# Reshaping a nanobody interface against an ATP-cone protein

The starting design is a nanobody that lays its CDR3 loop along the strands of an ATP-cone domain-containing protein from the Patescibacteria group, while CDR1 and CDR2 rest against a neighboring helix.

Target sequence: MYKVEKKDGTLEDFDRGKIINGAARAGASPEEAEKIADAIETWLPTAAKDNVVNSMVIRTKGLEVFRSLNPEAAAKFESYKKPEA

Starting nanobody: QVQLQESGGGLVQPGGSLRLSCAASGRTSSDYFMGWFRQAPGKGREFVASIYSVGGSTDYTDSVKGRFTISRDNAKNTMYLQMNNLKPEDTATYYCARTDPPGVSMRASGYDHWGQGTQVTVSS

Modelled complex:
């Protein structure tokens, strides 16, 4: 249904599992990761343009949700995160 | 409303350089892409480069990688495209564009605000 615009310009299908795995790698608990994925899926219809959304936009939304759930863990993750193309 | 104005276009010889500027004015958000697109006669508008406001991630079309550099000066609310080693196939009208909201970075249909364009002509 939704596609993700990747850094190399290719499109992938949106995959909730990738959101959960990414959140876990950022330090989210399993419960927090599920909540992040839920929030992203609920928000996708408002963010997508022609059913496409850029991966950095998804990451920005995910981090916003993570901050609301666990401010300390999100702050720790942000101190090490490197936004690279 | 956001208004965009390109400048810096012109006529250059192959191998030359130009720097395009895109000054933005009006109400701005903190979460957006800005991008450069170009349109040559008889062709559609094609993606050249983009920069994301959050973290500064950049993307380029393959044909300009290593030759063009997109950058942004937040204090001046201005985006730049440094174009080096210009080739005849770079001849086009160059447009700056901005998303609102961000959505996508490399698709013209995802951009909400557009400048009027500046002509770049690469010819001997």

Residues are numbered sequentially along each chain, not by an antibody scheme. The binder's F33 and Y52 cover a patch formed by target N54, M56 and V57. In CDR3, the backbone of G103, S105 and M106 hydrogen-bonds to target N54 and E5, and D112 forms a salt bridge with target K49.

Every structure here is modeled, and every statement about binding is a prediction from the modeled interface, not a measurement. Each variant is compared with the parent sequence, the best design so far, and its substitutions are kept only if it comes out ahead.

## D59T/S105G

What happens when D59T/S105G removes a charge from CDR2 and a hydroxyl from CDR3? Predicted binding is improved, and this becomes the parent sequence. Binder D59 only grazes target K7, whereas T59 hydrogen-bonds to its backbone. G105 gives up serine's side-chain bonds to target E5 and N54 but keeps the backbone bond to E5, suggesting that the hydroxyl is dispensable. Either substitution could account for the gain.

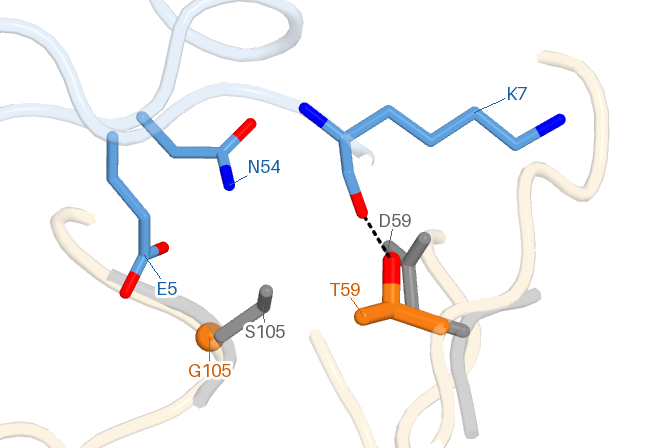
S105G and D59T beside target E5, K7 and N54, with old side chains in gray, new ones in orange and target residues in blue. Dashes in these pictures mark polar contacts in a single prediction; the description keeps to bonds found in a majority of the models.

## Y52R/P102D

How does the interface take the two charges of Y52R/P102D? Predicted binding is greatly reduced. In the parent sequence, Y52 lies against target M56 and V57 and hydrogen-bonds to T60, while binder P102 skims A47 and V57. The variant has no reliable placement, perhaps because these largely nonpolar surfaces cannot repay a charge for the water it sheds.

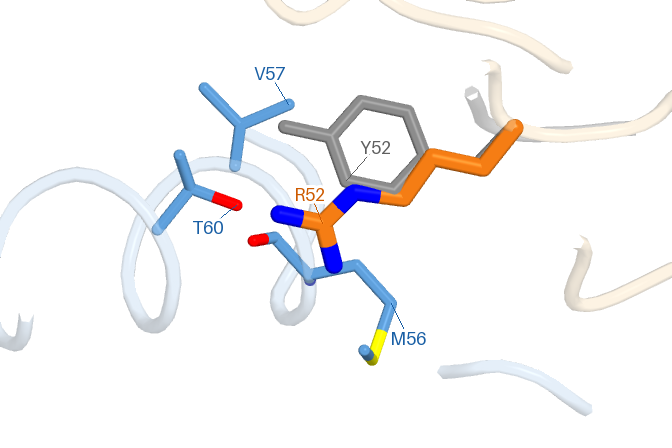
Y52R, laid onto the parent's pose, near target M56, V57 and T60.

## D31F/Y52H

Can a smaller ring stand in for tyrosine in D31F/Y52H? This variant comes out far behind in the prediction, and its docking is uncertain. Binder D31 has only a marginal contact with target T60, so the likelier cost is replacing Y52 with a more polar ring that offers target M56 and V57 less surface.

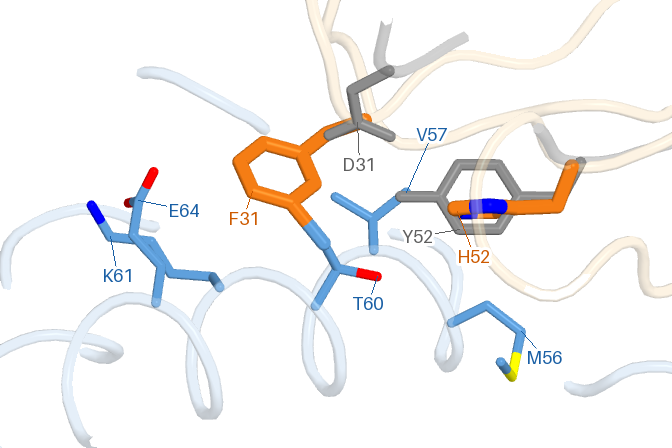
Y52H and D31F with target M56, V57, T60, K61 and E64.

## P102E/G105I

What does P102E/G105I do to CDR3's hold? It is predicted to destabilize the complex severely, leaving no trustworthy pose. Binder G105 holds its backbone against target E5, where a branched isoleucine may not fit. Glutamate at 102 could also be uncomfortable beside the target's nonpolar A47 and V57.

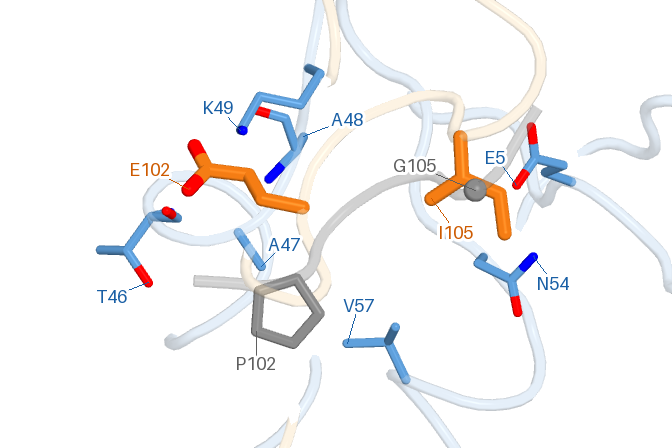
G105I and P102E, laid onto the parent's pose, near target E5, A47, N54 and V57.

## P101M/G103T

And if P101M/G103T replaces a proline and a glycine in that loop? Predicted binding is reduced. Binder position 101 trades a faint contact with target K49 for one with T46, and T103 preserves the backbone bond to target N54. These small differences do not explain the decline.

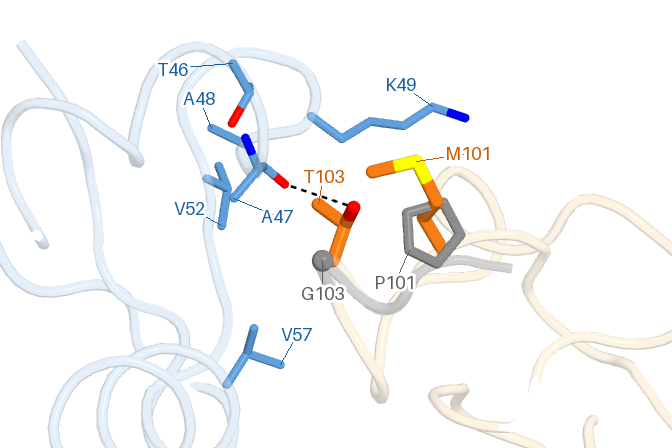
G103T and P101M near target T46, A47, K49 and V57.

## F33L/T59D

What follows when F33L/T59D removes a ring and restores the original aspartate? The variant falls far behind in the prediction. Binder L33 still meets target V57 but loses N54. D59 exchanges threonine's bond to the target K7 backbone for a salt bridge with that lysine and packing against K7 and M56. An exposed ion pair competes with water, so it may be poor compensation for the lost contacts.

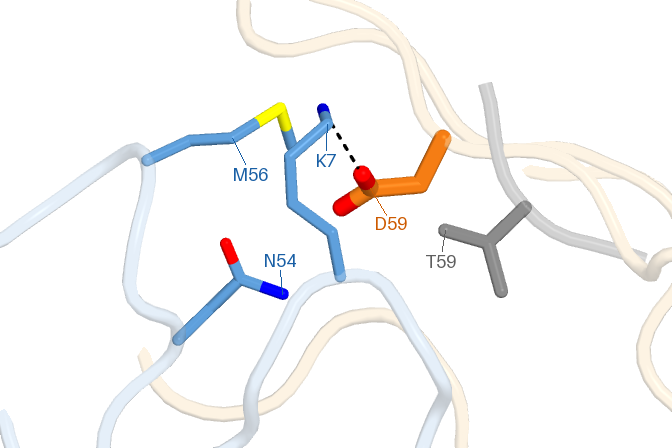
T59D beside target K7, N54 and M56.

## G103L/S109T

Is there room for the extra bulk of G103L/S109T? Predicted binding is sharply reduced, with no dependable bound arrangement. Binder S109 only brushes target D50, but G103 pairs backbone to backbone with target N54. Glycine permits close approaches and unusual turns, which leucine may prevent.

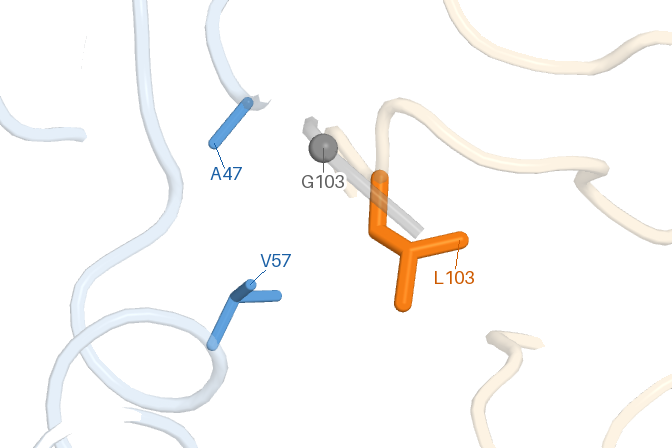
G103L near target A47 and V57.

## F33H/S57R

How does F33H/S57R fare against the helix? It comes out behind in the prediction. Binder H33 keeps target N54 but loses V57, the reverse of leucine, suggesting that phenylalanine is useful because it spans both. Binder R57 packs against target M56 more closely than serine does, but brings a positive charge near the target's R59, which may repel it.

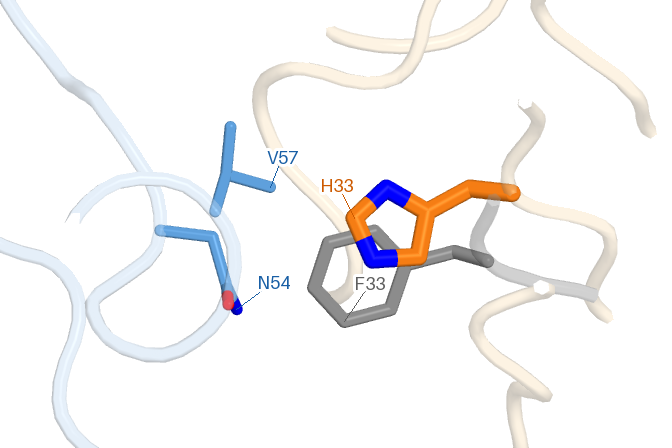
F33H beside target N54 and V57.

## Y52I/V104D

What if Y52I/V104D alters two packing residues together? The complex is predicted to be strongly destabilized, and no clear pose emerges. Binder V104 normally rests on target K49, V52 and V53. Aspartate might suit the lysine but is a poor partner for valines, and the ring covering target M56 and V57 disappears at the same time.

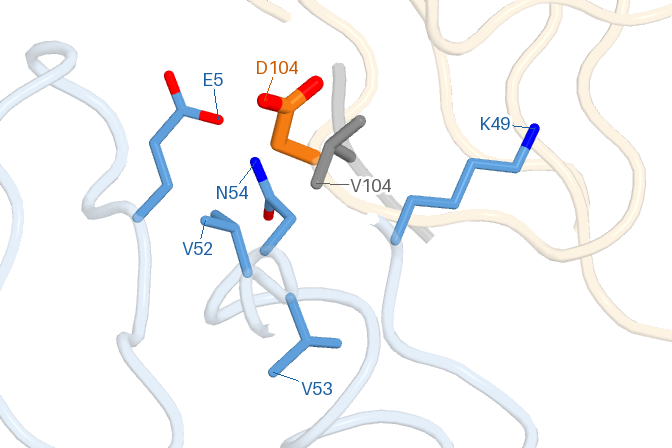
V104D among target E5, K49, V52, V53 and N54.

## V104Y/G105A

Can CDR3 accommodate the larger side chains of V104Y/G105A? The variant comes out ahead in the prediction and becomes the parent sequence. Binder Y104 keeps target K49 and V52, gives up V53, and reaches E5 and D50, hydrogen-bonding to the latter. A ring with a polar tip plausibly suits this mixed surface, although A105, which retains the backbone bond to target E5, may also contribute. Binder Y52 loses its hydrogen bond to target T60, so that bond appears nonessential.

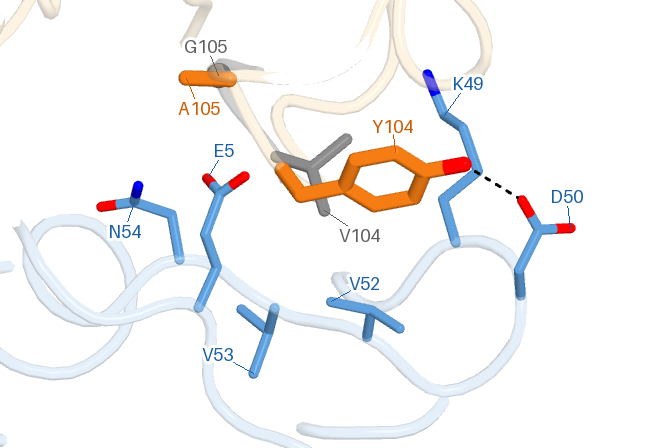
V104Y and G105A with target E5, K49, D50 and V52.

## Y104F/A105L

What comes of making this pair more hydrophobic with Y104F/A105L? Predicted binding is greatly reduced, and the nanobody cannot be placed with confidence. Phenylalanine lacks the hydroxyl that tyrosine can offer target D50, while leucine may push the binder's backbone away from target E5. The two effects cannot be separated here.

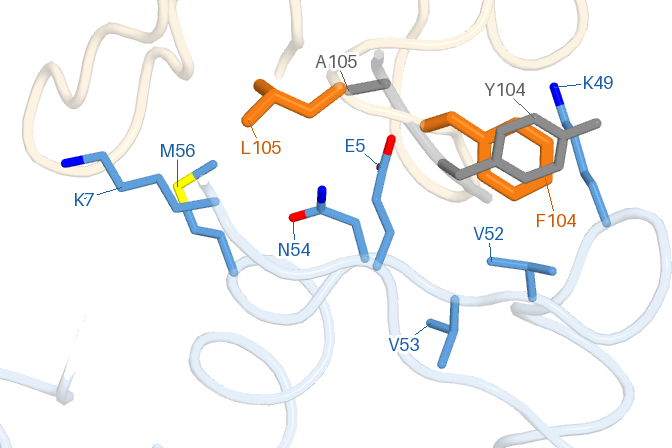
Y104F and A105L near target E5, K49, V52 and N54.

## G103N/A105L

Does leucine behave differently in G103N/A105L, where binder Y104 stays intact? This variant also lands far behind in the prediction, without a settled pose. Binder G103 now bonds to the backbones of target A47 and N54, and A105 bonds to target E5. Enlarging both small residues probably disrupts that close approach.

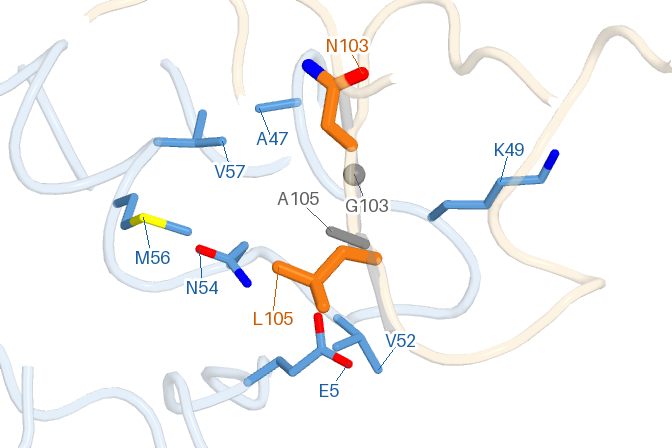
G103N and A105L near target E5, A47 and N54.

## Y104E/G110E

Could the glutamates of Y104E/G110E pair with target K49? They are predicted to destabilize the complex heavily, and no credible pose shows such a pairing. The ring of binder Y104 is gone, and the backbone bond from G110 to K49 may be disturbed. Target E5 and D50 lie close to that lysine and could repel added acids.

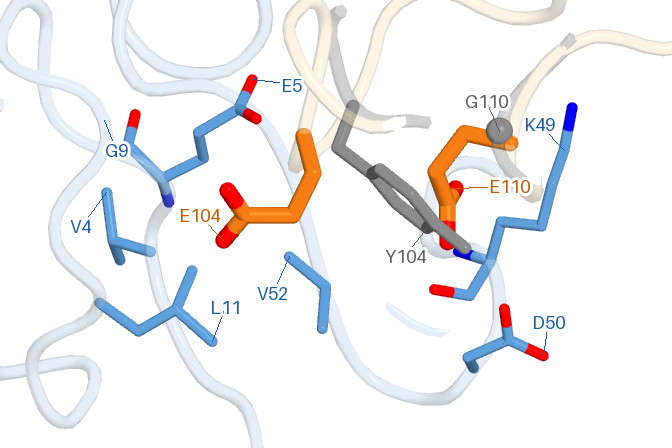
Y104E and G110E, laid onto the parent's pose, near target E5, K49, D50 and V52.

## S57D/M106Y

What results when S57D/M106Y adds an acid to CDR2 and a ring to CDR3? The pair is predicted to stabilize the complex and enters the parent sequence. Binder Y106 keeps the backbone bond and packing at target E5, exchanges D8 and G9 for K7, and adds a hydrogen bond to N54. Binder D57 rests on target M56 just as serine does. The new contacts point toward tyrosine, though neither substitution is tested alone. Nearby, binder P101 and P102 settle against target A47.

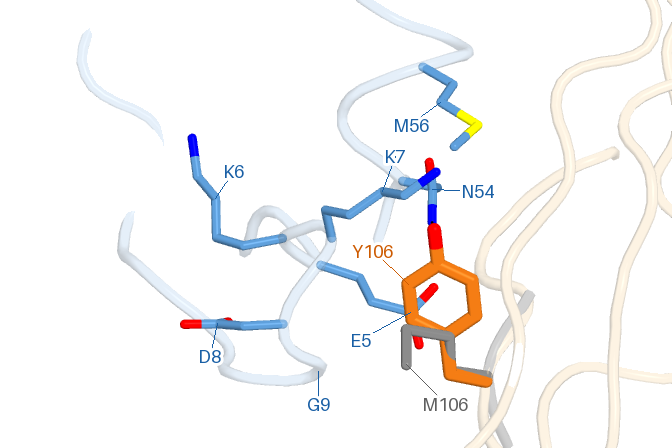
M106Y with target E5, K7, D8, G9 and N54.

## P102W/D112R

How do a large ring and a charge reversal combine in P102W/D112R? Predicted binding is steeply reduced. Binder W102 touches the same target residues as proline, A47 and V57, while P101 loses its packing on A47. R112 forfeits the salt bridge to target K49 and finds no lasting partner, a likely part of the cost.

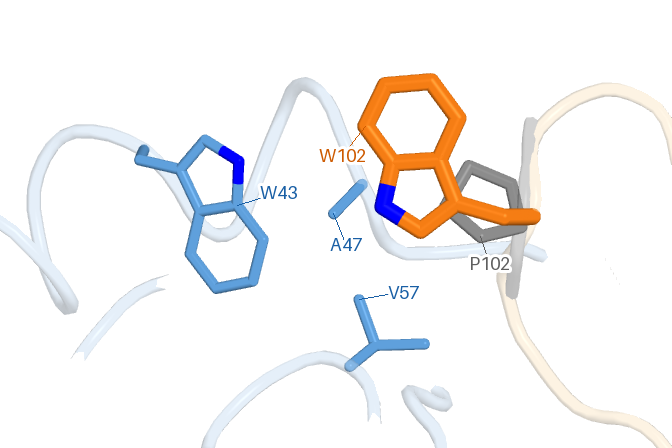
P102W near target W43, A47 and V57.

## Y52I/Y106L

Can aliphatic side chains do the work of two tyrosines in Y52I/Y106L? The prediction puts this variant far behind. Binder I52 still covers target M56 and V57 but misses T60. L106 holds target E5 but loses K7 and the hydrogen bond to N54. The backbone bond from binder T58 to target K7 also disappears. Hydrophobicity alone seems insufficient without tyrosine's reach.

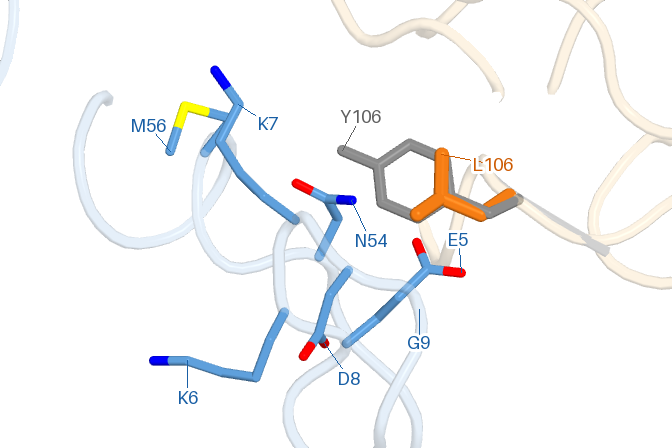
Y106L beside target E5, K7 and N54.

## Y52F/A105S

What about Y52F/A105S, which removes one hydroxyl and adds another? Predicted binding is greatly reduced. Locally there is little to explain it: binder F52 keeps tyrosine's packing partners, and S105 gains a hydrogen bond to target E5. Elsewhere, binder T58, Y106 and S109 lose their bonds to target K7, N54 and K49, respectively, as Y106 shifts toward the target's K7–G9 stretch. That wider rearrangement may be responsible.

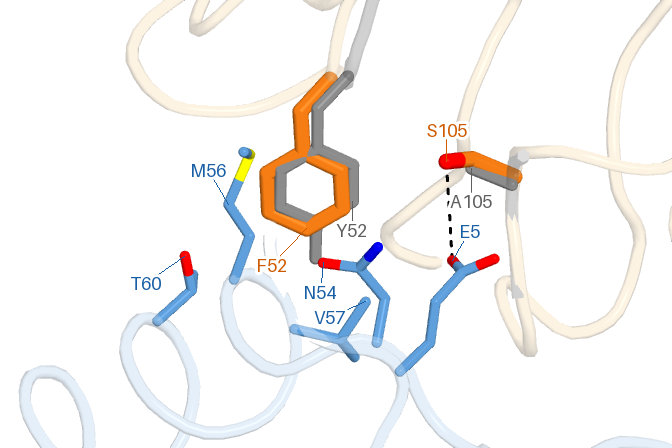
Y52F and A105S with target E5, N54, M56, V57 and T60.

## Y52N/D57A

How does CDR2 respond to the smaller residues of Y52N/D57A? The variant is predicted to destabilize the complex severely, and its position is unresolved. Both original binder residues lean on target M56, with Y52 also covering V57 and T60. Shrinking them probably leaves too little contact with the helix.

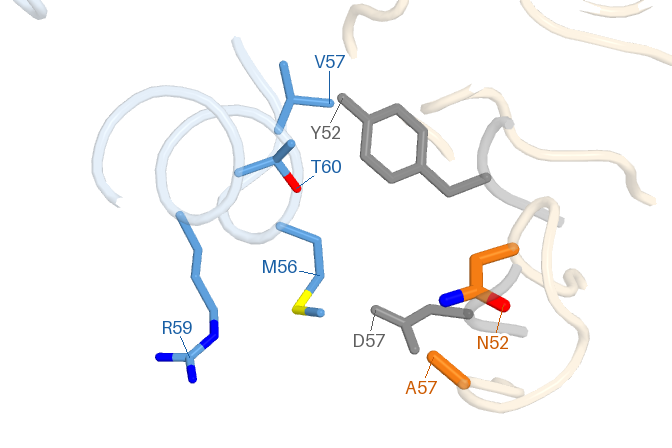
Y52N and D57A near target M56, V57, R59 and T60.

## D31Y/A105W

What do the added aromatics of D31Y/A105W bring? The variant comes out far behind in the prediction, with no convincing pose. Binder D31 is peripheral, just reaching target V57. Tryptophan at 105 is the stronger suspect, since every variant with a bulky residue at this close contact with target E5 fares poorly.

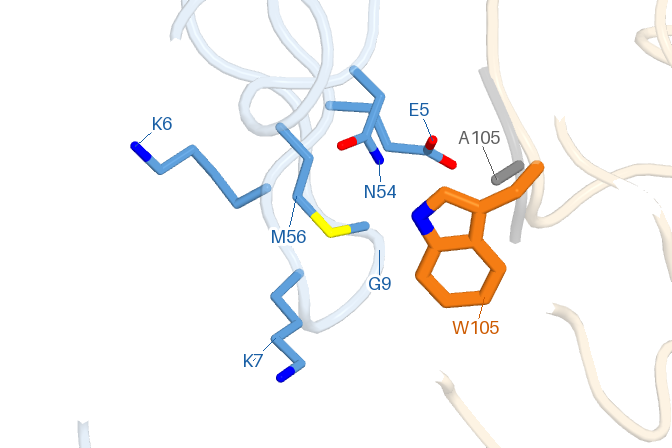
A105W near target E5, K7, N54 and M56.

## What this target wants from a binder

The best design carries S57D/D59T/V104Y/S105A/M106Y, and its predicted binding is greatly improved over the start, with a confidently modeled interface.

Final nanobody: QVQLQESGGGLVQPGGSLRLSCAASGRTSSDYFMGWFRQAPGKGREFVASIYSVGGDTTYTDSVKGRFTISRDNAKNTMYLQMNNLKPEDTATYYCARTDPPGYAYRASGYDHWGQGTQVTVSS

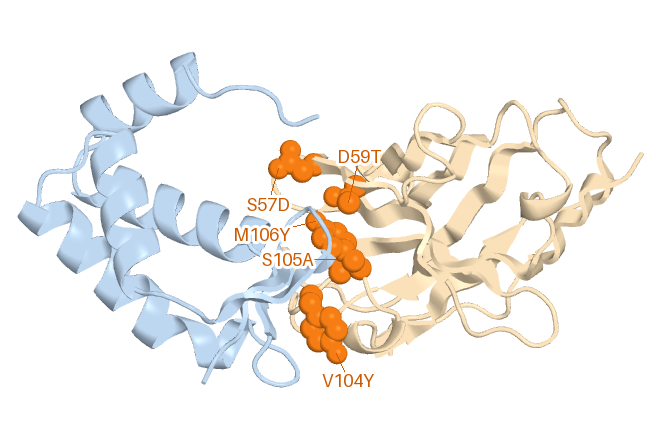
The final complex, with the target in pale blue, the binder in pale orange and side chains that differ from the start as orange spheres.

Because substitutions come in pairs, preferences at single positions are inferences. The predictions favor a CDR3 that alternates small and aromatic residues. Glycine at 103 and alanine or glycine at 105 let the binder's backbone bond to target A47, N54 and E5. Tyrosines at 104 and 106 combine packing with hydrogen bonds to target D50 and N54. Around them, binder P101 and P102 rest on target A47, and an acid at 112 pairs with target K49.

Against the helix, the predictions favor binder F33 and Y52 over target M56 and V57, with binder D57 alongside and T58 and T59 holding target K7. They disfavor bulk at binder 103 or 105, acids at 102 or 104, a positive charge at 57 or 112, and every tested replacement for Y52, even phenylalanine.